# Mutating a minibinder against a bacterial glutathione S-transferase

A tyrosine stands out from a long loop near the C-terminus of our target, a glutathione S-transferase from Alphaproteobacteria. Valines and prolines follow it, offering nonpolar surface beside exposed backbone. The structures described here and the effect of every mutation are computed, not measured.

Target sequence: MILVGQYDSPYTRRVAVSLRLLGFDFEHDTRSVFGDFDSMRTTNPLGRIPSLIVDDGTTLIDSGAILDWLDQQVGPERALLAANGPARQQALQRIALASGTIDKVMGIGYERLVRPERYRWPDWIARCRTQAEGGLAALARLSWPADERLSQPWITTACMMRYVRLAVHDLLPVGRYPTLDAVSDRCEALPAFKETYPADYVVPVTPSEARGL

Starting binder sequence: MEELRRVIREKIRAAARALNRILDRFPSPEAERLKRFIERLLSGEDVDLREFRSLIIDFVKAHDVTQEDYEVMRKLVQLVALGKYYGVDMSQ

Predicted complex (target, then binder):
């Protein structure tokens, strides 16, 4: 299998982490939407990451659809998302909060970096911050027991936390979300997360972290 | 599209000038390597962002930089990546 996309996308990273946790072998094609847009469209007509090329040459797109396919390959006992019932519904709601937060943070990042200053809309940026803070606060109020089996809500929330820290780190002041810091610390300590850290050209958020490399 | 490229080019130039001012405060082999990288970038060379990351890490290992100065380096990396995506020619 070939996973297409850079790990600085939390959607690519959540697939890569899941592939490793489920024991799949894969090759990593590090194309990104920013550096390889025309090349990306030869694999995915939406020009988006991630894509997963499975062994029969079929291309799967959208991280949620890819992860559903992976869970079907391993069956419900090994799957990272509950197969049915209230546990599935609750897991999907946590994933929706994490995904929605990611999307609002991407909006802030785009406004700050890409949009010409003349066309920036400060009230829209403030709205995106409020929405992202709402998602973070809602996730932080949930229970995250340290002995709970690792599952897709954990993986996606940890990928979200790394992304927010890299893209808009002022949304994560020290000590603001201690439960989410614990989710991130647990997940990032695992080999599957260490092996998928966004290290290609991304520099760490702080000089102290950079010195530790 | 040409207007967007012009805006990105000017943002890269401004961030590169800011980084050069920071590097002037830390005369060292690490600072000289970063200055040479910036010269290659501004001349229109297709520079390697992984090289840039490596040079930044080497510099911050050698010097006690503030978070504010470090943010200039992070911003320039992001702007160069954006310039590559839109096909910005720094020699213009």
């Amino acid at each position: 299998m070939i996973l297409v996309g850079q790990y600085d996308s939390p959607y690519t990273r959540r697939v890569a982490v899941s592939l490793r946790l489920l024991g799949f072998d894969f090759e990593h094609d590090t194309r990104s939407v920013f550096g390889d847009f025309d090349s990306m469209r030869t694999t995915n007509p939406l020009g988006r990451i991630p894509s997963l090329i499975v062994d029969d040459g079929t291309t799967l797109i959208d991280s949620g659809a890819i992860l559903d396919w992976l869970d079907q390959q391993v069956g419900p006992e090994r799957a990272l998302l509950a197969a049915n019932g209230p546990a599935r519904q609750q897991a999907l709601q946590r994933i929706a909060l994490a995904s929605g937060t990611i999307d609002k943070v991407m909006g802030i990042g785009y406004e700050r970096l890409v949009r010409p200053e003349r066309y920036r809309w400060p009230d829209w940026i403030a709205r995106c911050r409020t929405q992202a803070e709402g998602g973070l606060a809602a996730l932080a109020r949930l229970s995250w027991p340290a002995d709970e089996r690792l599952s897709q809500p954990w993986i996606t929330t940890a990928c979200m936390m790394r992304y927010v820290r890299l893209a808009v780190h002022d949304l994560l002041p020290v000590g603001r979300y201690p439960t989410l810091d614990a989710v991130s610390d647990r997940c990032e300590a695992l080999p599957a997360f260490k092996e998928t850290y966004p290290a290609d050209y991304v520099v760490p958020v702080t000089p102290s972290e950079a010195r530790g490399l | 599209m040409e207007e967007l490229r012009r805006v990105i080019r000017e943002k890269i130039r401004a961030a590169a000038r800011a980084l050069n001012r920071i590097l002037d405060r830390f005369p060292s082999p690490e600072a000289e390597r970063l200055k040479r990288f910036i010269e290659r970038l501004l001349s229109g060379e297709d520079v390697d962002l992984r090289e840039f990351r490596s040079l930044i890490i080497d510099f911050v290992k050698a010097h006690d930089v503030t978070q504010e100065d470090y943010e200039v380096m992070r911003k320039l990396v992001q702007l160069v990546a954006l310039g590559k995506y839109y096909g910005v020619d720094m020699s213009q």

The 92-residue binder lays helices 3 and 4 along the target's tail, from Asp200 through Tyr201 to Leu213. Helices 1 and 4 also meet a second target patch around Leu113, Val114 and Pro116. Each variant is made from and compared with the parent, the best design so far. Mutations always refer to the binder.

Variant 1. From what the model says, p.Lys61Leu with p.Val77Leu likely diminishes binding. In the parent, Lys61 on helix 3 rests against target Arg211 and hydrogen-bonds to the backbone of target Leu213, while Val77 on helix 4 touches target Tyr201. The variant docks differently, with its new leucines against target Arg165 and Asp200, respectively. A leucine side chain cannot donate a hydrogen bond, which may loosen the hold on the tail, but either mutation could cause the move.

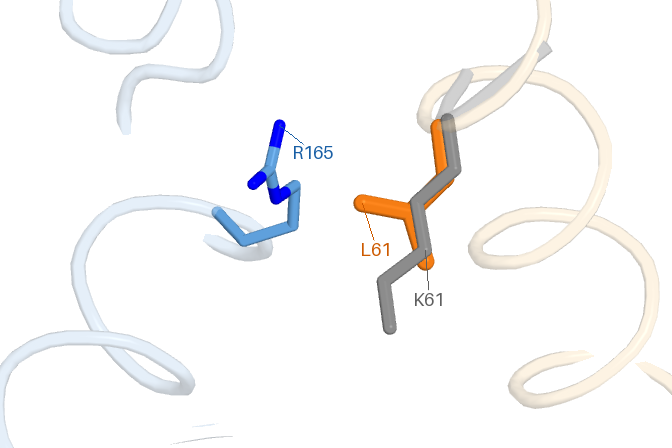
The p.Lys61Leu site near target Arg165, with the parent laid onto the new pose, the old side chain gray, the new one orange and target residues blue. Throughout, dashed lines are the polar contacts of just the one model drawn; a bond that most other predictions lack is treated as absent in the text.

Variant 2. The combination of p.Ile56Tyr, p.Tyr70Leu, p.Arg74Ile and p.Leu79Met is a large predicted loss for binding. The parent's Tyr70 lies along target Val203 to Pro207 and bonds to the backbone there, and its Arg74 bonds to the backbone of target Leu166. Binder Ile56 and Leu79 cover target Val203 and Leu113, respectively. The variant cannot be placed reliably, so we can only suspect that losing both the broad ring and these bonds undermines the interface.

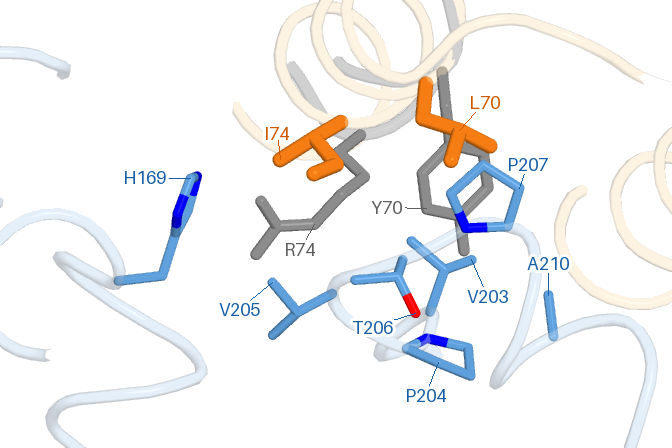
Mutations p.Tyr70Leu and p.Arg74Ile, with the variant laid onto the parent's pose, beside target His169, Val203 to Pro207 and Ala210.

Variant 3. Let's talk about p.Tyr70Phe. It is predicted to leave binding about the same. Removing the hydroxyl removes the hydrogen bond to the backbone of target Pro204, but the ring keeps its neighbours, and binder Arg74 now bonds to that backbone. The hydroxyl therefore seems dispensable, perhaps because the arginine compensates. The parent keeps its tyrosine.

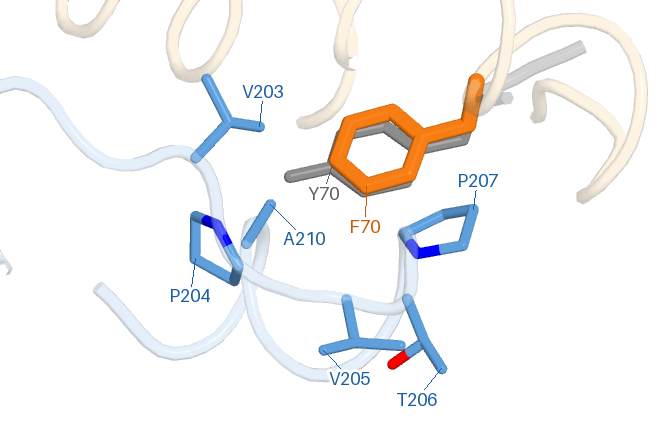
The p.Tyr70Phe site against target Val203 to Pro207 and Ala210.

Variant 4. According to the model, combining p.Leu4Ile, p.Ile22Val, p.His63Asn and p.Tyr85Arg likely diminishes binding. The first three positions have little or no contact with the target, before or after. On helix 4, Tyr85 leans on target Phe37, whereas Arg85 lies against target Val33. Losing an aromatic pairing could be costly, but so could subtle changes within the binder's fold.

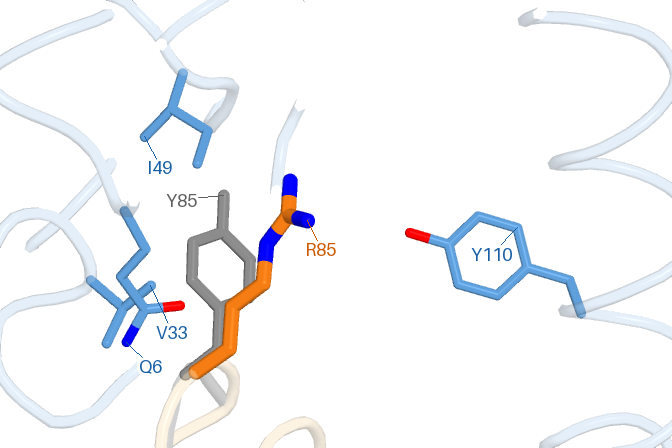
The p.Tyr85Arg site, with the parent laid onto the new pose, among target Gln6, Val33, Ile49 and Tyr110.

Variant 5. The single mutation p.Lys11Asn is a predicted gain for binding. Lys11 on helix 1 holds a positive charge close to the equally positive target Arg120. Asparagine is shorter and neutral, and its amide hydrogen-bonds to the backbone of target Leu113 and Val114. Relief of repulsion and the new bonds probably both contribute. This variant becomes the parent.

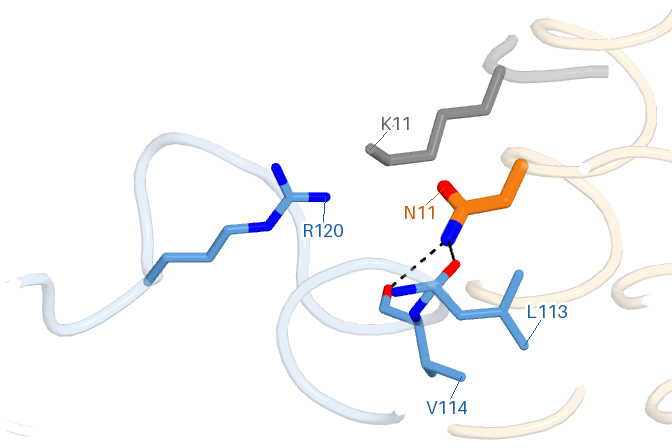
The p.Lys11Asn site with target Leu113, Val114 and Arg120.

Variant 6. Let's talk about p.Met1Tyr, p.Arg50Lys, p.Glu71Tyr and p.Tyr85Phe. Together they hurt predicted binding. Binder position 1 makes no lasting contact, and position 50 keeps its salt bridge to target Asp200. Binder Glu71 hydrogen-bonds to target His169, but its replacement only grazes target Arg112. That loss may outweigh the new contacts of binder Phe85, which meets target Val33 and Met40 and pairs its backbone with that of target Gly35 and Asp36.

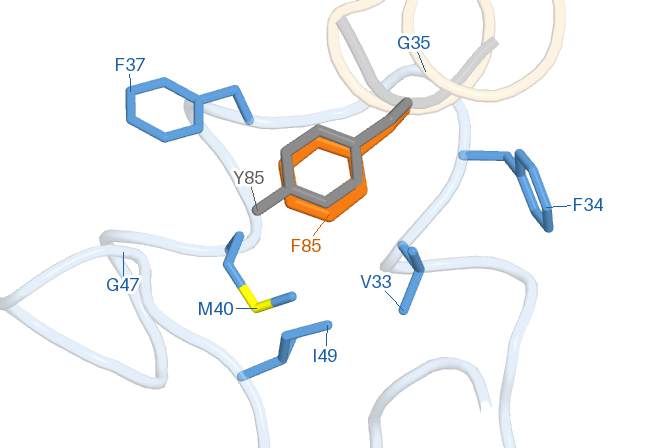
The p.Tyr85Phe site near target Val33, Phe34, Gly35, Phe37 and Met40.

Variant 7. From what the model says, p.Tyr70Phe with p.Tyr86Met likely enhances binding. The ring at position 70 again stays in place while binder Arg74 takes over the bond to target Pro204. On helix 4, Tyr86 has no stable partner, but the flexible, nonpolar Met86 reaches target Phe37. Since p.Tyr70Phe alone is neutral in an earlier parent, methionine is the likelier contributor, though it is not tested alone. Both mutations carry forward.

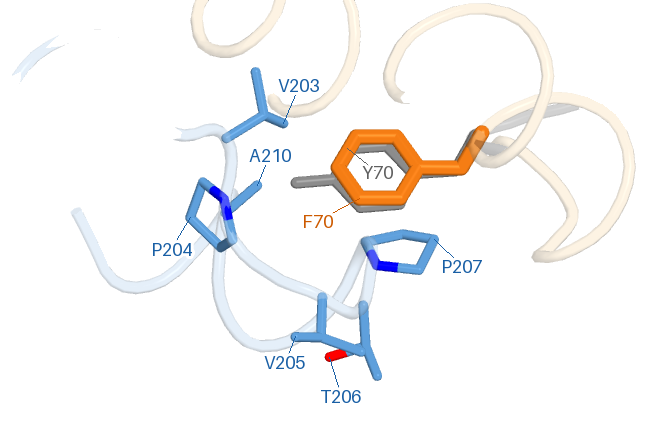
The p.Tyr70Phe site alongside target Val203 to Pro207 and Ala210.

Variant 8. The pair p.Ile56Leu and p.Lys61Gly is a large loss for modelled binding. Binder Leu56 fails to keep isoleucine's contact with target Val203. Binder Gly61 loses the bond to target Leu213 and only brushes target Arg211, and binder Arg74 lets go of target Leu166. Glycine also tends to destabilize helices, so helix 3 may suffer in both its shape and its contacts.

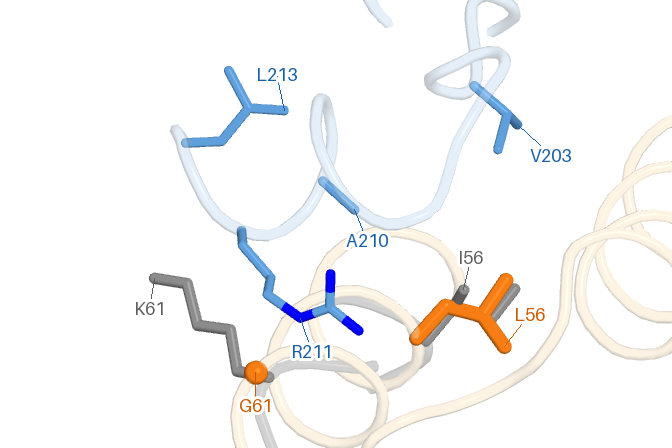
Mutations p.Lys61Gly and p.Ile56Leu with target Val203, Ala210, Arg211 and Leu213.

Variant 9. Let's talk about p.Arg5Gly with p.Lys61Arg. The pair is expected to hurt binding. The parent's Arg5, on helix 1, forms a salt bridge with target Asp36, which glycine cannot replace. Binder Arg61 preserves the backbone bond to target Leu213 but no longer rests on target Arg211. Each mutation gives something up, so this comparison cannot divide the blame.

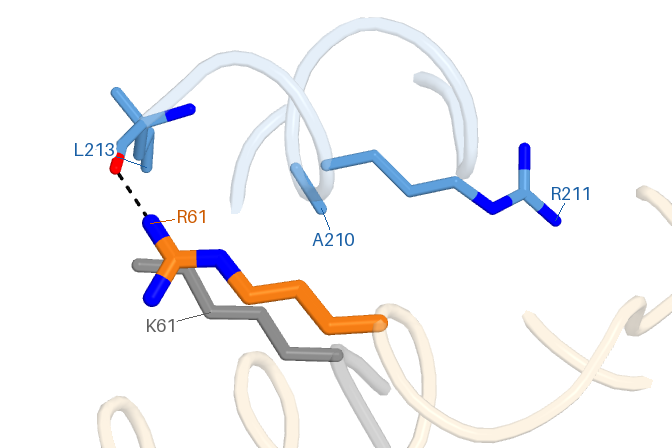
The p.Lys61Arg site beside target Ala210, Arg211 and Leu213.

Variant 10. According to the model, p.Arg5Asn likely diminishes binding. The short, neutral asparagine loses the salt bridge to target Asp36 and finds no other steady partner. The bridge between binder Arg50 and target Asp200 also disappears. With position 5 changed alone, we can infer that arginine's reach and charge are useful in this parent, which also fits variant 9.

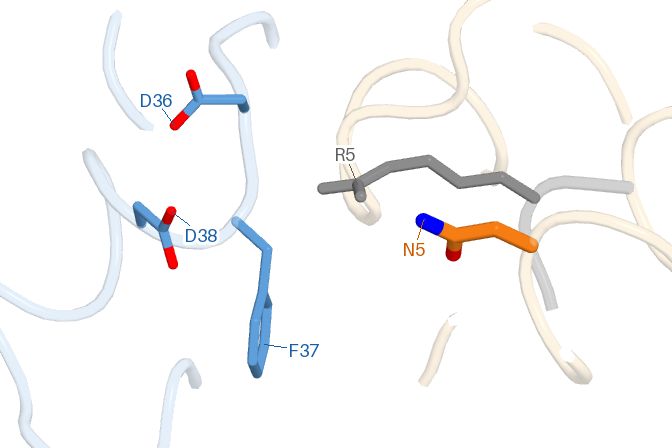
The p.Arg5Asn site near target Asp36, Phe37 and Asp38.

Variant 11. The mutation p.Val7Thr is predicted to be roughly binding-neutral. On helix 1, both side chains sit against target Pro116. Threonine has nearly the same branched shape as valine, with a hydroxyl in place of a methyl, so shape may matter more than polarity here. The parent retains valine.

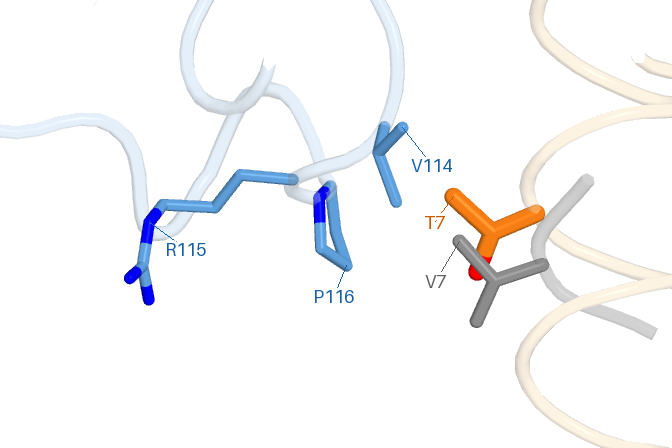
The p.Val7Thr site with target Val114, Arg115 and Pro116.

Variant 12. Let's talk about p.Arg5Asn, p.Val60Tyr, p.Leu79Phe and p.Tyr85Thr. Together they hurt predicted binding severely. In the parent, Val60 fits against target Pro207 and Arg211, Leu79 against target Leu113, and Tyr85 against target Ser32, Val33 and Phe37. No trustworthy arrangement emerges for the variant. We know p.Arg5Asn is unfavorable alone, and bulky rings at positions 60 and 79 or the lost ring at 85 may add to the cost.

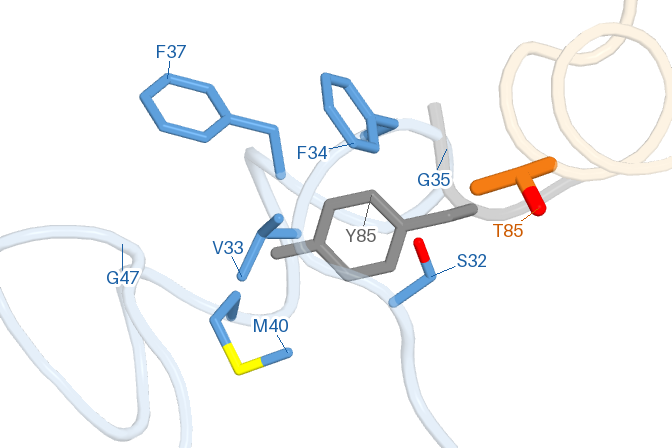
The p.Tyr85Thr site near target Ser32 to Gly35 and Phe37.

Variant 13. From what the model says, p.Arg74Phe with p.Tyr85Gln likely diminishes binding a great deal. Binder Arg74 donates hydrogen bonds to the backbone of target Leu166 and Pro204, whereas phenylalanine merely lies against target His169 and Val203. Binder Gln85 gives up target Phe37 but forms bonds to target Gln6, Asp8 and Gly35. These do not rescue the variant, and arginine's lost bonds are a plausible cause, as in variant 2.

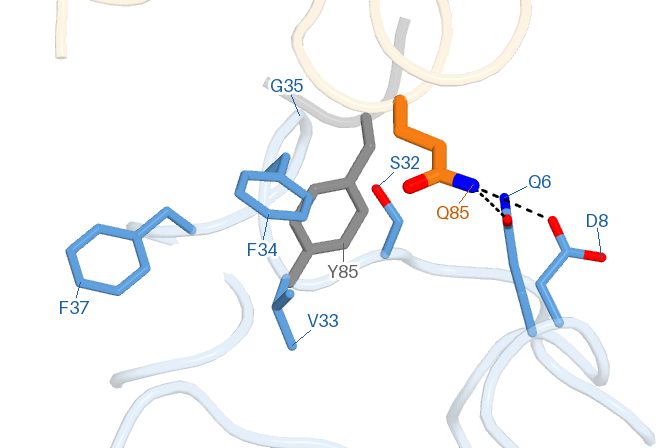
The p.Tyr85Gln site among target Gln6, Asp8, Ser32 to Gly35 and Phe37.

Variant 14. The pair p.Leu49Pro and p.Val65Ser is a large computed loss for binding. Local contacts explain little: binder position 49 still touches target Tyr201, and loop position 65 still skims target Pro207 and Arg211. Proline, however, lacks a backbone amide hydrogen and may distort helix 3. That would fit the changes along this helix, where Arg50 loses its salt bridge and Val60 switches partners.

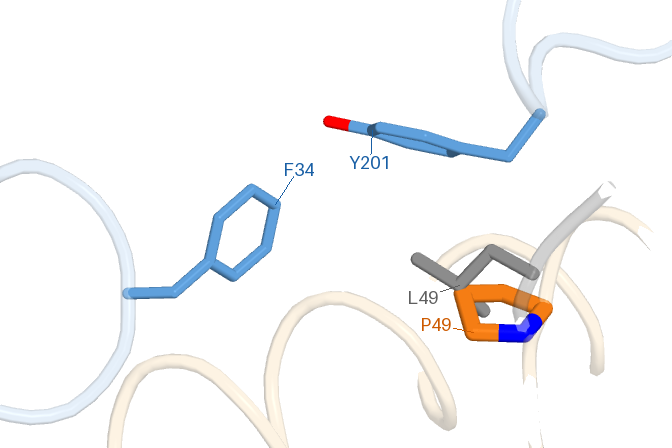
The p.Leu49Pro site with target Phe34 and Tyr201.

Variant 15. Let's talk about p.Phe70Tyr, p.Glu71Asp, p.Ala81Asn and p.Tyr85Arg, all on helix 4. Together they are predicted to help binding. Binder Tyr70 regains its bond to target Pro204, and binder Asp71 keeps the bond to target His169 while also nestling against it. Binder Asn81 exchanges alanine's contact with target Tyr201 for a bond to the backbone of target Asp200. Binder Arg85 leaves the target's Phe37 patch, touches target Gln6 and replaces binder Arg50 as the salt-bridge partner of that same aspartate. Elsewhere, binder Glu10 pairs with target Arg118. Arg85 makes no such bridge in variant 4, so its value may depend on its neighbours. All four mutations carry forward.

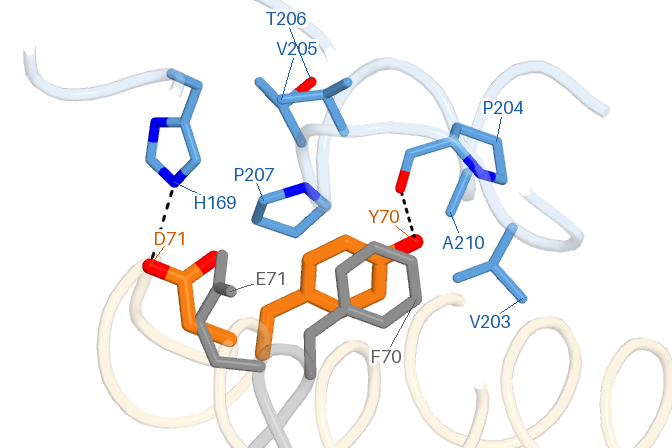
Mutations p.Phe70Tyr and p.Glu71Asp beside target His169, Val203 to Pro207 and Ala210.

Variant 16. According to the model, p.Leu79Pro with p.Arg85Val likely diminishes binding sharply. Binder Pro79 still meets target Leu113, but a proline within helix 4 probably bends or frays it. Binder Val85 settles on target Ser32 and Phe34 and cannot bridge to target Asp200. Binder Arg50 recovers that bridge, yet helix 1 loses polar contacts with target Val114 and Arg118.

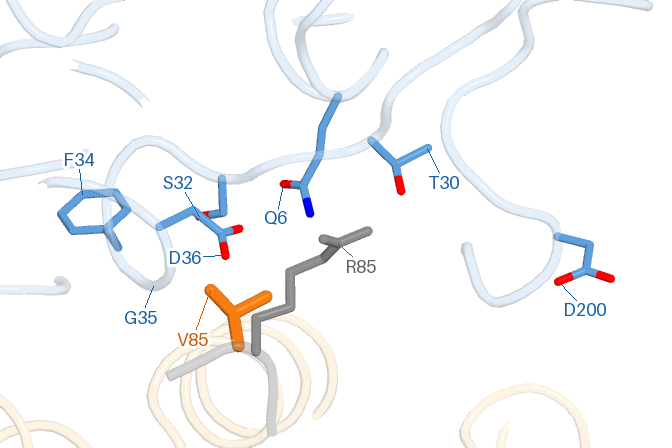
The p.Arg85Val site near target Gln6, Ser32, Phe34 and Asp200.

Variant 17. The mutation p.Arg53Tyr is a predicted loss for binding. Arg53 on helix 3 lies across target Val202 and Val203 and hydrogen-bonds to the backbone of the former. Tyrosine keeps only the contact with target Val203, and binder Asn11 and Lys75 lose backbone bonds to target Val114 and Arg112. A long, flexible donor seems to suit this exposed backbone better than a rigid ring.

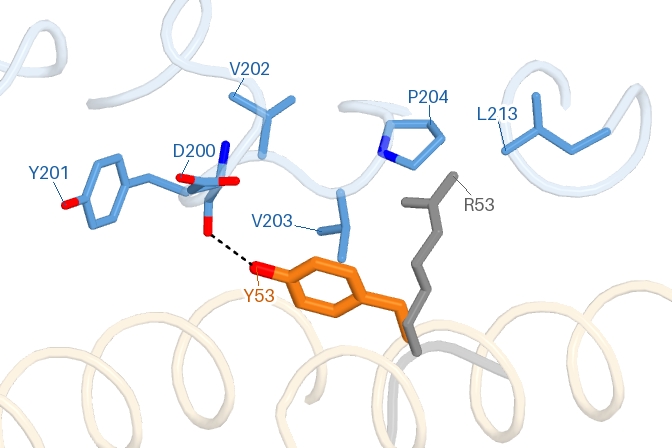
The p.Arg53Tyr site along target Asp200 to Pro204 and Leu213.

The best design overall is variant 15, whose predicted binding is far better than that of the start. It carries p.Lys11Asn, p.Glu71Asp, p.Ala81Asn, p.Tyr85Arg and p.Tyr86Met, with position 70 back at tyrosine.

Final binder sequence: MEELRRVIRENIRAAARALNRILDRFPSPEAERLKRFIERLLSGEDVDLREFRSLIIDFVKAHDVTQEDYDVMRKLVQLVNLGKRMGVDMSQ

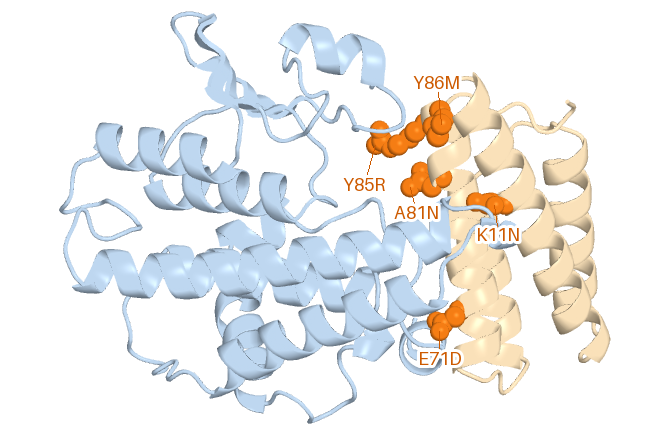
The final complex, with the target pale blue, the binder pale orange and side chains that differ from the start as orange spheres.

The predictions favor a binder that covers the target's nonpolar tail while hydrogen-bonding to its exposed backbone. That means an aromatic ring at binder position 70, either tyrosine or phenylalanine, and long donors at Arg53, Lys61 and Arg74, supported by aliphatic side chains at 56 and 60. Of these positions, only 53 and 70 are tested singly.

At the target's Leu113 to Arg120 patch, the predictions favor a neutral amide at binder position 11, valine or threonine at 7, and leucine at 79. Grouped mutations suggest an acidic residue at 71 for target His169, asparagine at 81 and arginine at 85 for target Asp200, and methionine at 86 for target Phe34 or Phe37. Binder Arg5 also looks worth keeping, although its salt bridge is not among the final contacts.

They disfavor lysine at binder position 11, near target Arg120, and variants that put proline or glycine into the contacting helices, crowd positions 60 and 79 with rings, or trade the long backbone-bonding side chains for aromatic or nonpolar ones.